Researcher: The target is a BlaI/MecI family transcriptional repressor from Gammaproteobacteria: MNNLPKPTKTELAILNIMWMISPATVRQIHEEIIKNGKTSYTTTLKMLQVMHQKGLVTRNSENKAHIYDPTLTKKATQRQMLEDLKNRLFGGSISSLVLQALGTNKTTKQSELDEIKALLDKVEENN

The starting nanobody, numbered sequentially, is: DVQLVESGGGLVQPGGSLRLSCAASESIAAYKRMAWYRQGPGEQRELVAVISDDGNTNYADSVKGRFTISRDNAKNMVYLLMSNLRPEDTAVYYCNRPYGTPWGQGTQVTVSS

Here is the predicted structure of the unmutated complex.
Amino acid sequence: MNNLPKPTKTELAILNIMWMISPATVRQIHEEIIKNGKTSYTTTLKMLQVMHQKGLVTRNSENKAHIYDPTLTKKATQRQMLEDLKNRLFGGSISSLVLQALGTNKTTKQSELDEIKALLDKVEENN
Amino acid sequence: DVQLVESGGGLVQPGGSLRLSCAASESIAAYKRMAWYRQGPGEQRELVAVISDDGNTNYADSVKGRFTISRDNAKNMVYLLMSNLRPEDTAVYYCNRPYGTPWGQGTQVTVSS
């Protein structure tokens, strides 16, 4: 995994928007944020500046309106955060993490179970 | 920190072709975008080509139709195929994430008769 800081809860919310619309300006990102909550433009700008300093996003500053883009794919960020959680709370055990996740999911659909089974087969094939 | 090693540069005549390679020490599949840059004598480093995780590409106007960026995630490689080379393409070429650090040593391309 790439050695970038893990995004905070708020930074992850911004990244989820950016994975849908980027590359994008601060204004474009802000307009998506305020669809589901209240945040000032200045707060959005400050957060993107901090995320750029941390390496979570790249920034093209050649024009008046800066263009922002996520450094990592959504998939890579998911893997980073799962790996951290696995190591910090589950003693490095993928089985413990998966069992706990399945145990908290009260209404697991059959289609979801079929997907999990297919993934398990794929993992076994690669080992 | 990802390490990036550029190779494939050399001396070539105008109109010639070269294929540059970039080997990464970590999975490039994790990056949203990878890019090639170049820096000519006494110039600032400039963006040449970009490739996104979905395979979409973008090029500087000066190289459109002549250069092709590609990536092989399984081999952790990024490539730049350069054709119809001109003397003004003479530069040290670097691969990186857009605006990323650190930079590798680059690979020298010299186009001269």
């Amino acid at each position: 995994m790439n050695n970038l800081p893990k995004p905070t809860k708020t930074e992850l919310a911004i990244l989820n928007i950016m994975w849908m619309i980027s590359p994008a300006t601060v204004r474009q990102i802000h307009e998506e944020i305020i669809k589901n909550g209240k945040t000032s433009y200045t707060t959005t700008l400050k957060m993107l500046q901090v995320m750029h300093q941390k390496g979570l996003v790249t920034r093209n500053s050649e024009n008046k309106a800066h263009i922002y883009d996520p450094t990592l794919t959504k998939k890579a960020t998911q893997r980073q955060m799962l790996e951290d959680l696995k190591n910090r709370l589950f003693g490095g055990s993928i089985s413990s993490l998966v069992l706990q996740a399945l145990g908290t999911n009260k209404t697991t659909k059959q289609s979801e179970l079929d997907e999990i089974k297919a993934l398990l087969d794929k993992v076994e094939e690669n080992n | 920190d990802v390490q990036l090693v550029e190779s494939g540069g050399g001396l070539v005549q105008p109109g010639g072709s070269l294929r540059l390679s970039c080997a990464a020490s970590e999975s490039i599949a994790a990056y949203k975008r990878m890019a090639w840059y170049r820096q000519g004598p006494g110039e600032q480093r400039e963006l040449v080509a970009v490739i996104s995780d979905d395979g979409n590409t973008n090029y500087a106007d000066s190289v459109k139709g002549r250069f092709t960026i590609s990536r092989d995630n399984a081999k952790n490689m990024v490539y730049l195929l350069m054709s119809n080379l001109r003397p003004e393409d003479t530069a040290v070429y670097y691969c990186n994430r857009p605006y990323g650090t650190p930079w590798g040593q680059g690979t020298q391309v010299t186009v001269s008769s």

All structures and binding effects here are computed estimates that only experiments could confirm.

What does A30->Y + Y31->D do to the nanobody?

Modeller: It is predicted to weaken binding greatly. In the parent sequence, CDR1 residue A30 makes a backbone hydrogen bond with target T73, while Y31 rests on target T71 and L72 and hydrogen-bonds to N2. The mutant has no reliable placement, so crowding at 30 and a lost ring at 31 are only possible explanations.

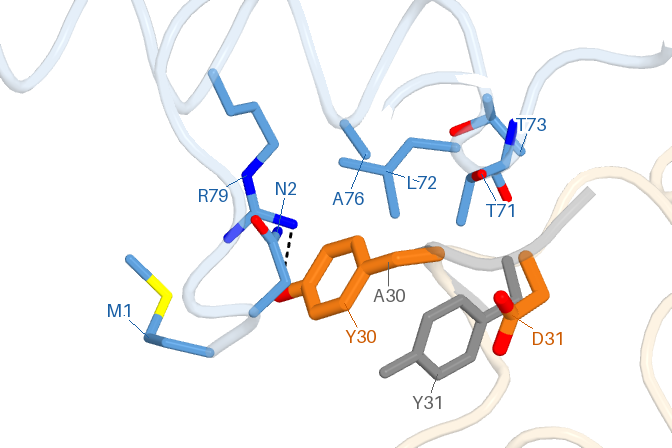
A30->Y + Y31->D near target T71, L72 and T73, with old side chains gray, new ones orange and target residues blue. Throughout, dashed lines are the polar contacts of just the one model drawn; only those that persist from model to model count as bonds in the text.

Researcher: And Y31->M by itself?

Modeller: That is predicted to be harmless, though no gain. Methionine keeps the contact with target L72 but gives up T71 and N2, suggesting that hydrophobic cover matters more here than the hydrogen bond. Y31 stays.

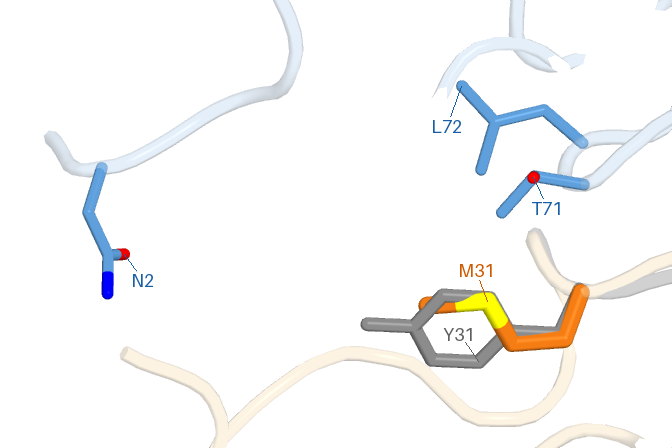
Y31->M beside target N2, T71 and L72.

Researcher: What about R33->Y?

Modeller: Expect a much weaker binder. R33, also in CDR1, lies against target D69 and forms a salt bridge with it. Tyrosine cannot supply the positive charge, which may be why no trustworthy complex emerges.

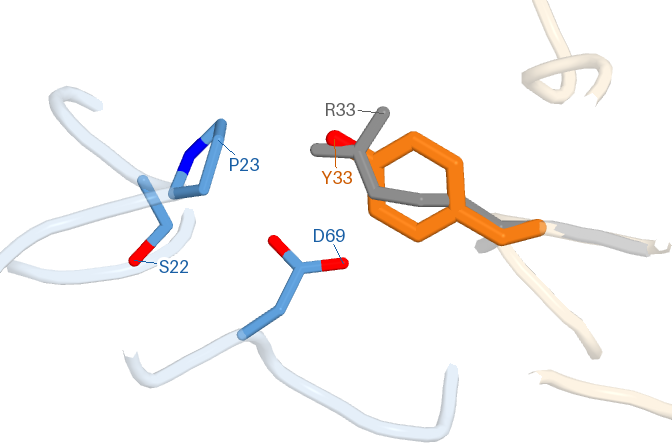
R33->Y overlaid on the parent's pose, near target S22, P23 and D69.

Researcher: How does A30->V + K32->L fare?

Modeller: It is predicted to strengthen binding and becomes the parent sequence. Both positions keep their backbone hydrogen bonds, 30 with target T73 and 32 with target T71. Valine now also reaches target L72 and A76, and leucine meets P70. Added nonpolar packing probably helps, though the two contributions cannot be separated.

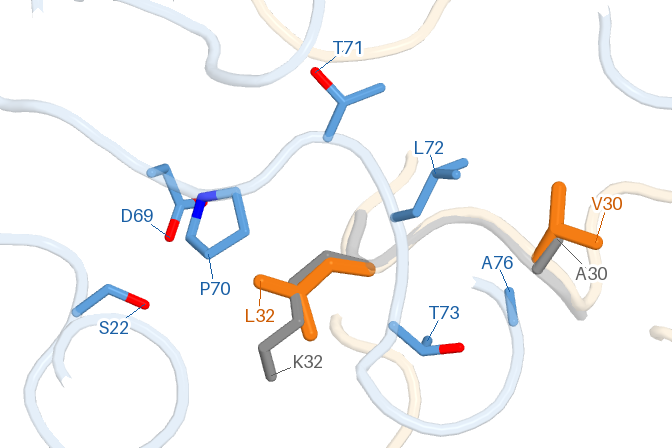
A30->V + K32->L along target P70, T71, L72, T73 and A76.

Researcher: In CDR3, what happens with Y99->F?

Modeller: Predicted binding is essentially unchanged. The ring still lies on target R59 and N60, while the hydrogen bond to N60 goes with the hydroxyl. That bond seems dispensable, but the parent sequence keeps Y99.

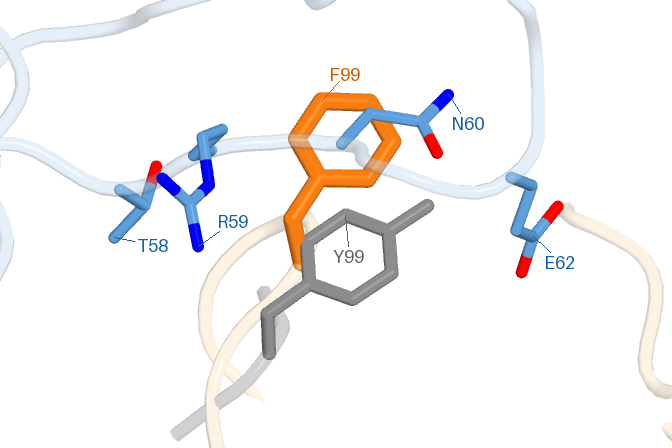
Y99->F beside target R59 and N60.

Researcher: And R33->L + D53->K?

Modeller: This pair is predicted to be very harmful, and the mutant's position on the target is uncertain. Leucine cannot form the salt bridge to target D69. In CDR2, D53 sat against target T73, and lysine would bring positive charge near target K74 and K75. Either change could be responsible.

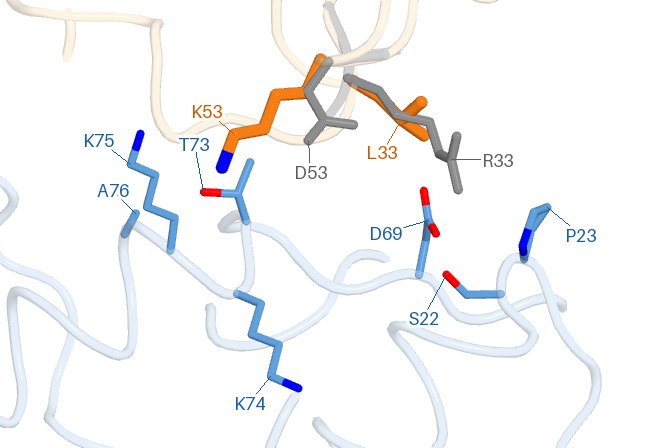
R33->L + D53->K overlaid on the parent's pose, near target D69, T73, K74 and K75.

Researcher: What comes of R33->E + Y99->R?

Modeller: Binding is predicted to weaken sharply, with no dependable pose. Glutamate would face the like charge of target D69, and arginine would replace the ring lying on target R59. Repulsion is plausible at both sites.

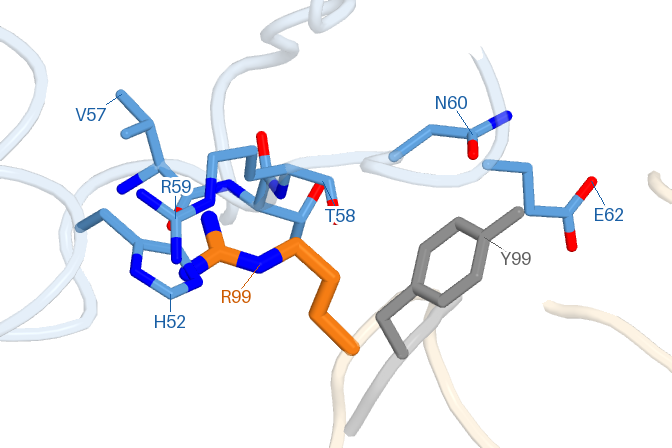
Y99->R overlaid on the parent's pose, near target T58, R59 and N60.

Researcher: How about R33->I + P98->F?

Modeller: The mutant is expected to be a far weaker binder and cannot be placed with confidence. Isoleucine removes the charge that pairs with target D69. Nanobody P98 only grazed target T58, and phenylalanine's effect there cannot be judged separately.

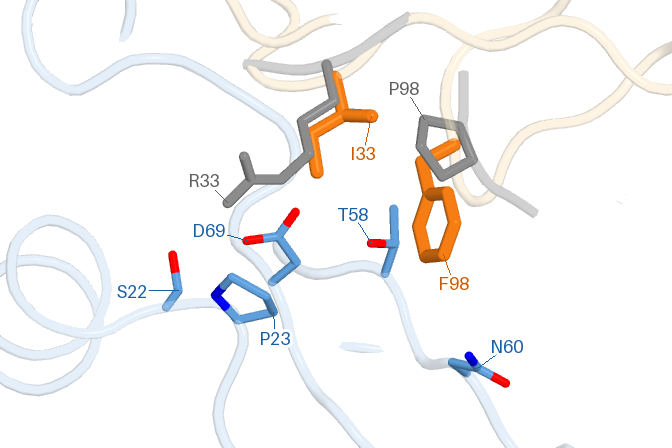
R33->I + P98->F overlaid on the parent's pose, near target S22, T58 and D69.

Researcher: What does R97->L + Y99->F do?

Modeller: It is predicted to be helpful, and both mutations enter the parent sequence. R97 leaned on target T71, whereas leucine only brushes T58 and T71. However, F99 now covers target T58 and I67 as well as R59 and N60. Nanobody P98 gains a backbone hydrogen bond to target T58, and L32 reaches target T73. Since Y99->F alone was neutral, R97->L seems to matter, perhaps by letting CDR3 settle closer.

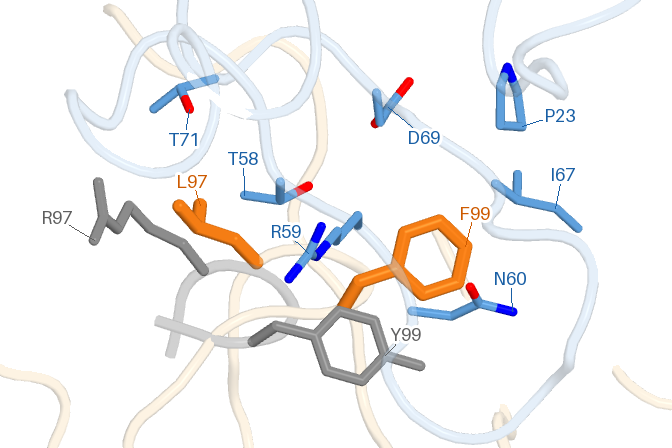
R97->L + Y99->F among target T58, R59, N60, I67 and T71.

Researcher: And E26->Y + R33->K?

Modeller: Little change in binding is predicted, so the parent sequence stands. E26 was barely in reach of target M1, and tyrosine rests on N2. Lysine preserves the salt bridge to target D69 but loses the hydrogen bonds that arginine now makes to target S22. The new L32 and P98 contacts also disappear. Positive charge looks like the main need at 33, although Y26 could be offsetting a loss.

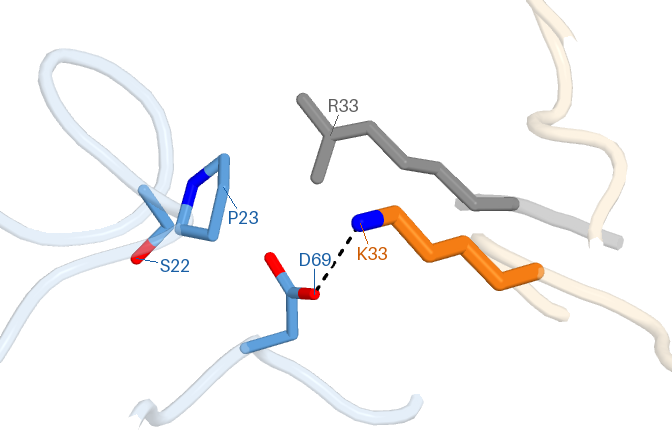
R33->K near target S22, P23 and D69.

Researcher: What is the effect of F99->S?

Modeller: It is predicted to weaken binding. Serine only skims target T58, R59 and N60 and misses I67, apparently too small to cover what the ring did. Nanobody P98 also loses its bond to target T58, and L32 its contact with target T73.

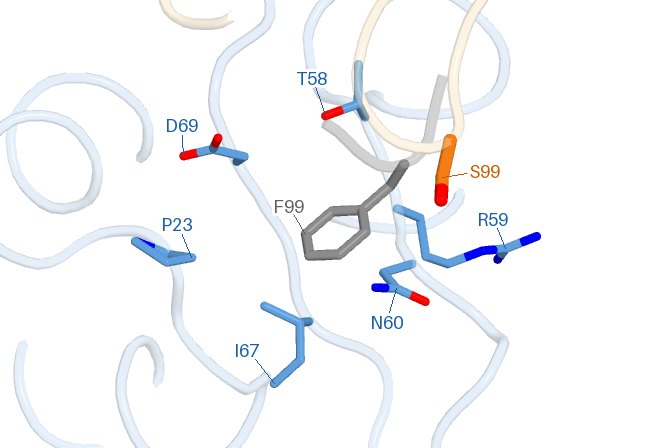
F99->S facing target T58, R59, N60 and I67.

Researcher: What about V30->Q + Y31->S?

Modeller: A large loss of binding is predicted, and no convincing pose remains. In the parent sequence, V30 sits against target M1, L72 and A76, and Y31 against T71 and L72. Two polar replacements probably suit this largely nonpolar patch poorly.

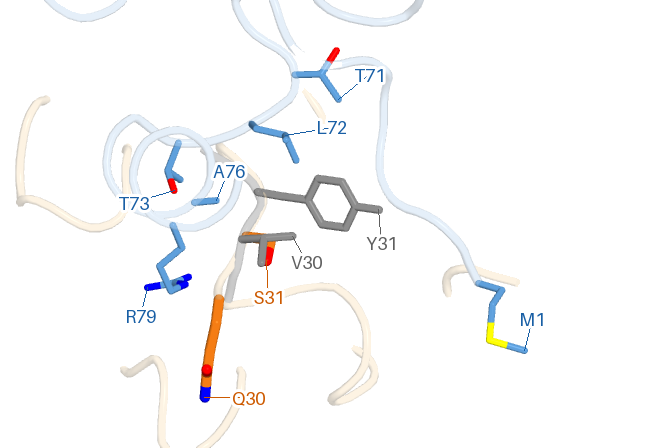
V30->Q + Y31->S near target M1, T71, L72 and A76.

Researcher: And P98->L?

Modeller: This mutant is expected to be a much stronger binder and becomes the parent sequence. Leucine retains the backbone hydrogen bond to target T58 and adds packing against D69. Nanobody R33 and F99 both gain contact with target P23. Replacing rigid proline may let the loop fit more snugly while the new side chain fills space beside the salt bridge.

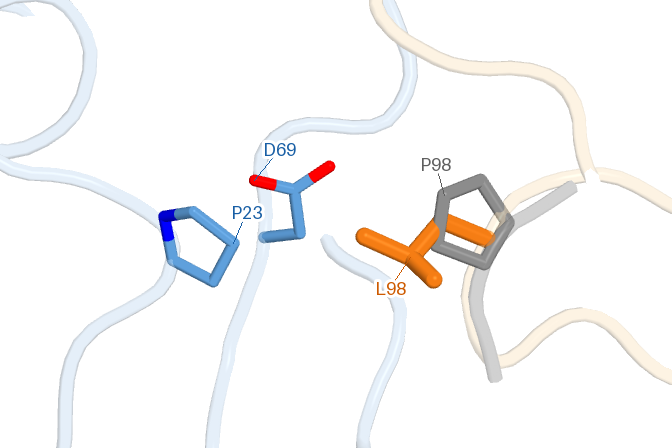
P98->L near target P23 and D69.

Researcher: How does L32->Y + F99->D compare?

Modeller: It is predicted to be strongly harmful. Tyrosine keeps the backbone bond to target T71 and the P70 contact, trading T73 for D69. Aspartate hardly reaches target T58 and R59, where phenylalanine spanned P23, T58, R59, N60, I67 and D69. Nanobody R33 also loses a hydrogen bond to target S22 and its P23 contact. The missing ring is the likelier cause, but Y32 is not tested alone.

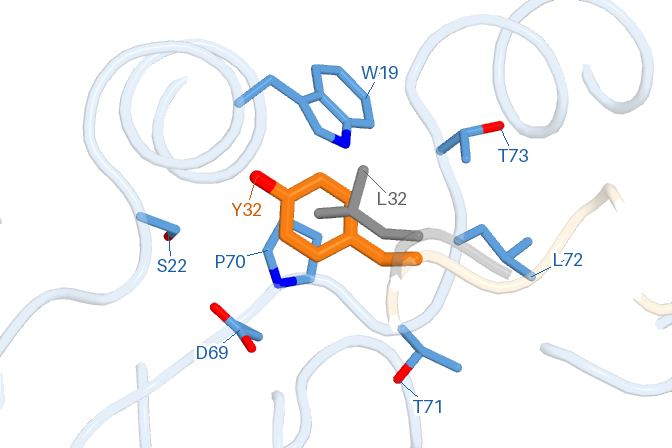
L32->Y beside target D69, P70, T71 and T73.

Researcher: What happens with R33->K + F99->H?

Modeller: Predicted binding weakens substantially. Lysine holds the salt bridge to target D69 but lets go of S22 and P23, and histidine merely grazes target H52 and R59. The nanobody seems to shift: its L98 loses the bond to target T58, while its framework L47 gains a backbone bond to target E62. Lysine was tolerated in an earlier parent, so the more polar ring is suspect, though both mutations may contribute.

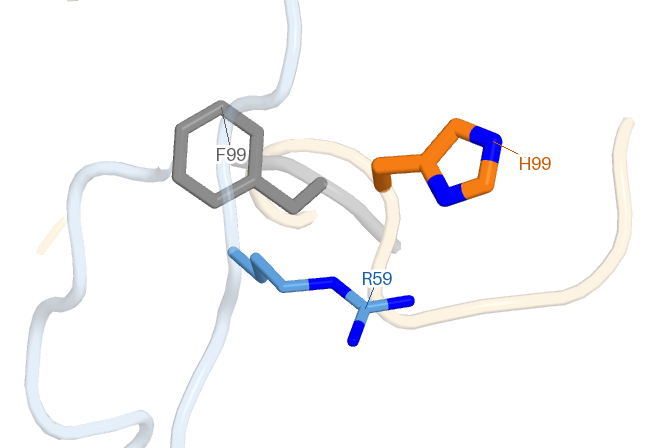
F99->H near target R59, with the parent laid onto the mutant's pose.

Researcher: And F99->K?

Modeller: It is expected to be a far weaker binder. Lysine leaves the ring's site and makes only glancing contact with target L4, T58 and T71. Nanobody R33 loses target P23, and L98 its bond to target T58. A flexible, charged chain appears unable to anchor CDR3 beside target R59.

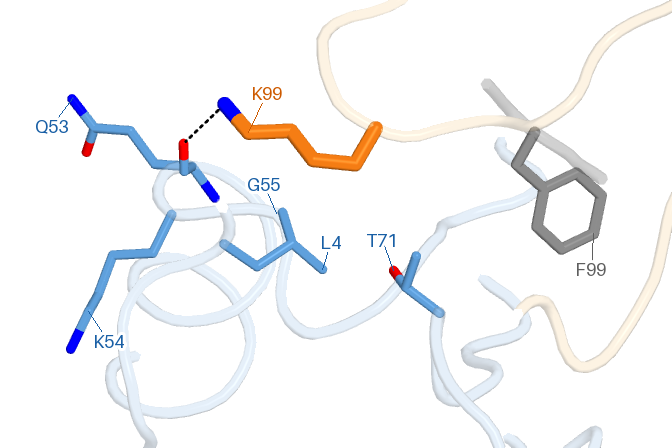
F99->K near target L4 and T71, with the parent laid onto the mutant's pose.

Researcher: Which design is best overall?

Modeller: The one carrying A30->V + K32->L + R97->L + P98->L + Y99->F. It has a confidently modelled interface and is expected to be a much stronger binder than the starting nanobody: DVQLVESGGGLVQPGGSLRLSCAASESIAVYLRMAWYRQGPGEQRELVAVISDDGNTNYADSVKGRFTISRDNAKNMVYLLMSNLRPEDTAVYYCNLLFGTPWGQGTQVTVSS

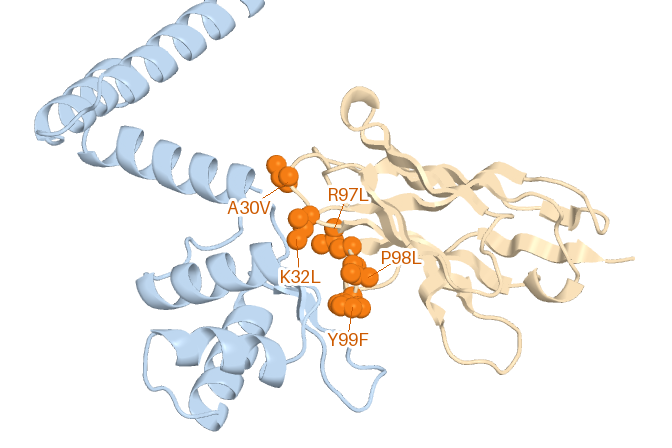
The final complex, with the target pale blue, the nanobody pale orange and mutated side chains as orange spheres.

Researcher: What does this target want from a binder?

Modeller: The predictions favor a CDR1 that hydrogen-bonds through its backbone at 30 and 32 to target T73 and T71, with nonpolar side chains alongside: valine at 30, tyrosine or methionine at 31, and leucine at 32. Position 33 should be positive to pair with target D69, and arginine also reaches S22 and P23. In CDR3, they favor leucines at 97 and 98 and phenylalanine at 99, covering the target surface around P23, T58, R59, N60 and I67.

They argue against neutral or acidic residues at 33 and small or charged ones at 99. Histidine at 99 and polar replacements at 30 and 31 also look unfavorable, though those appear only in paired mutations.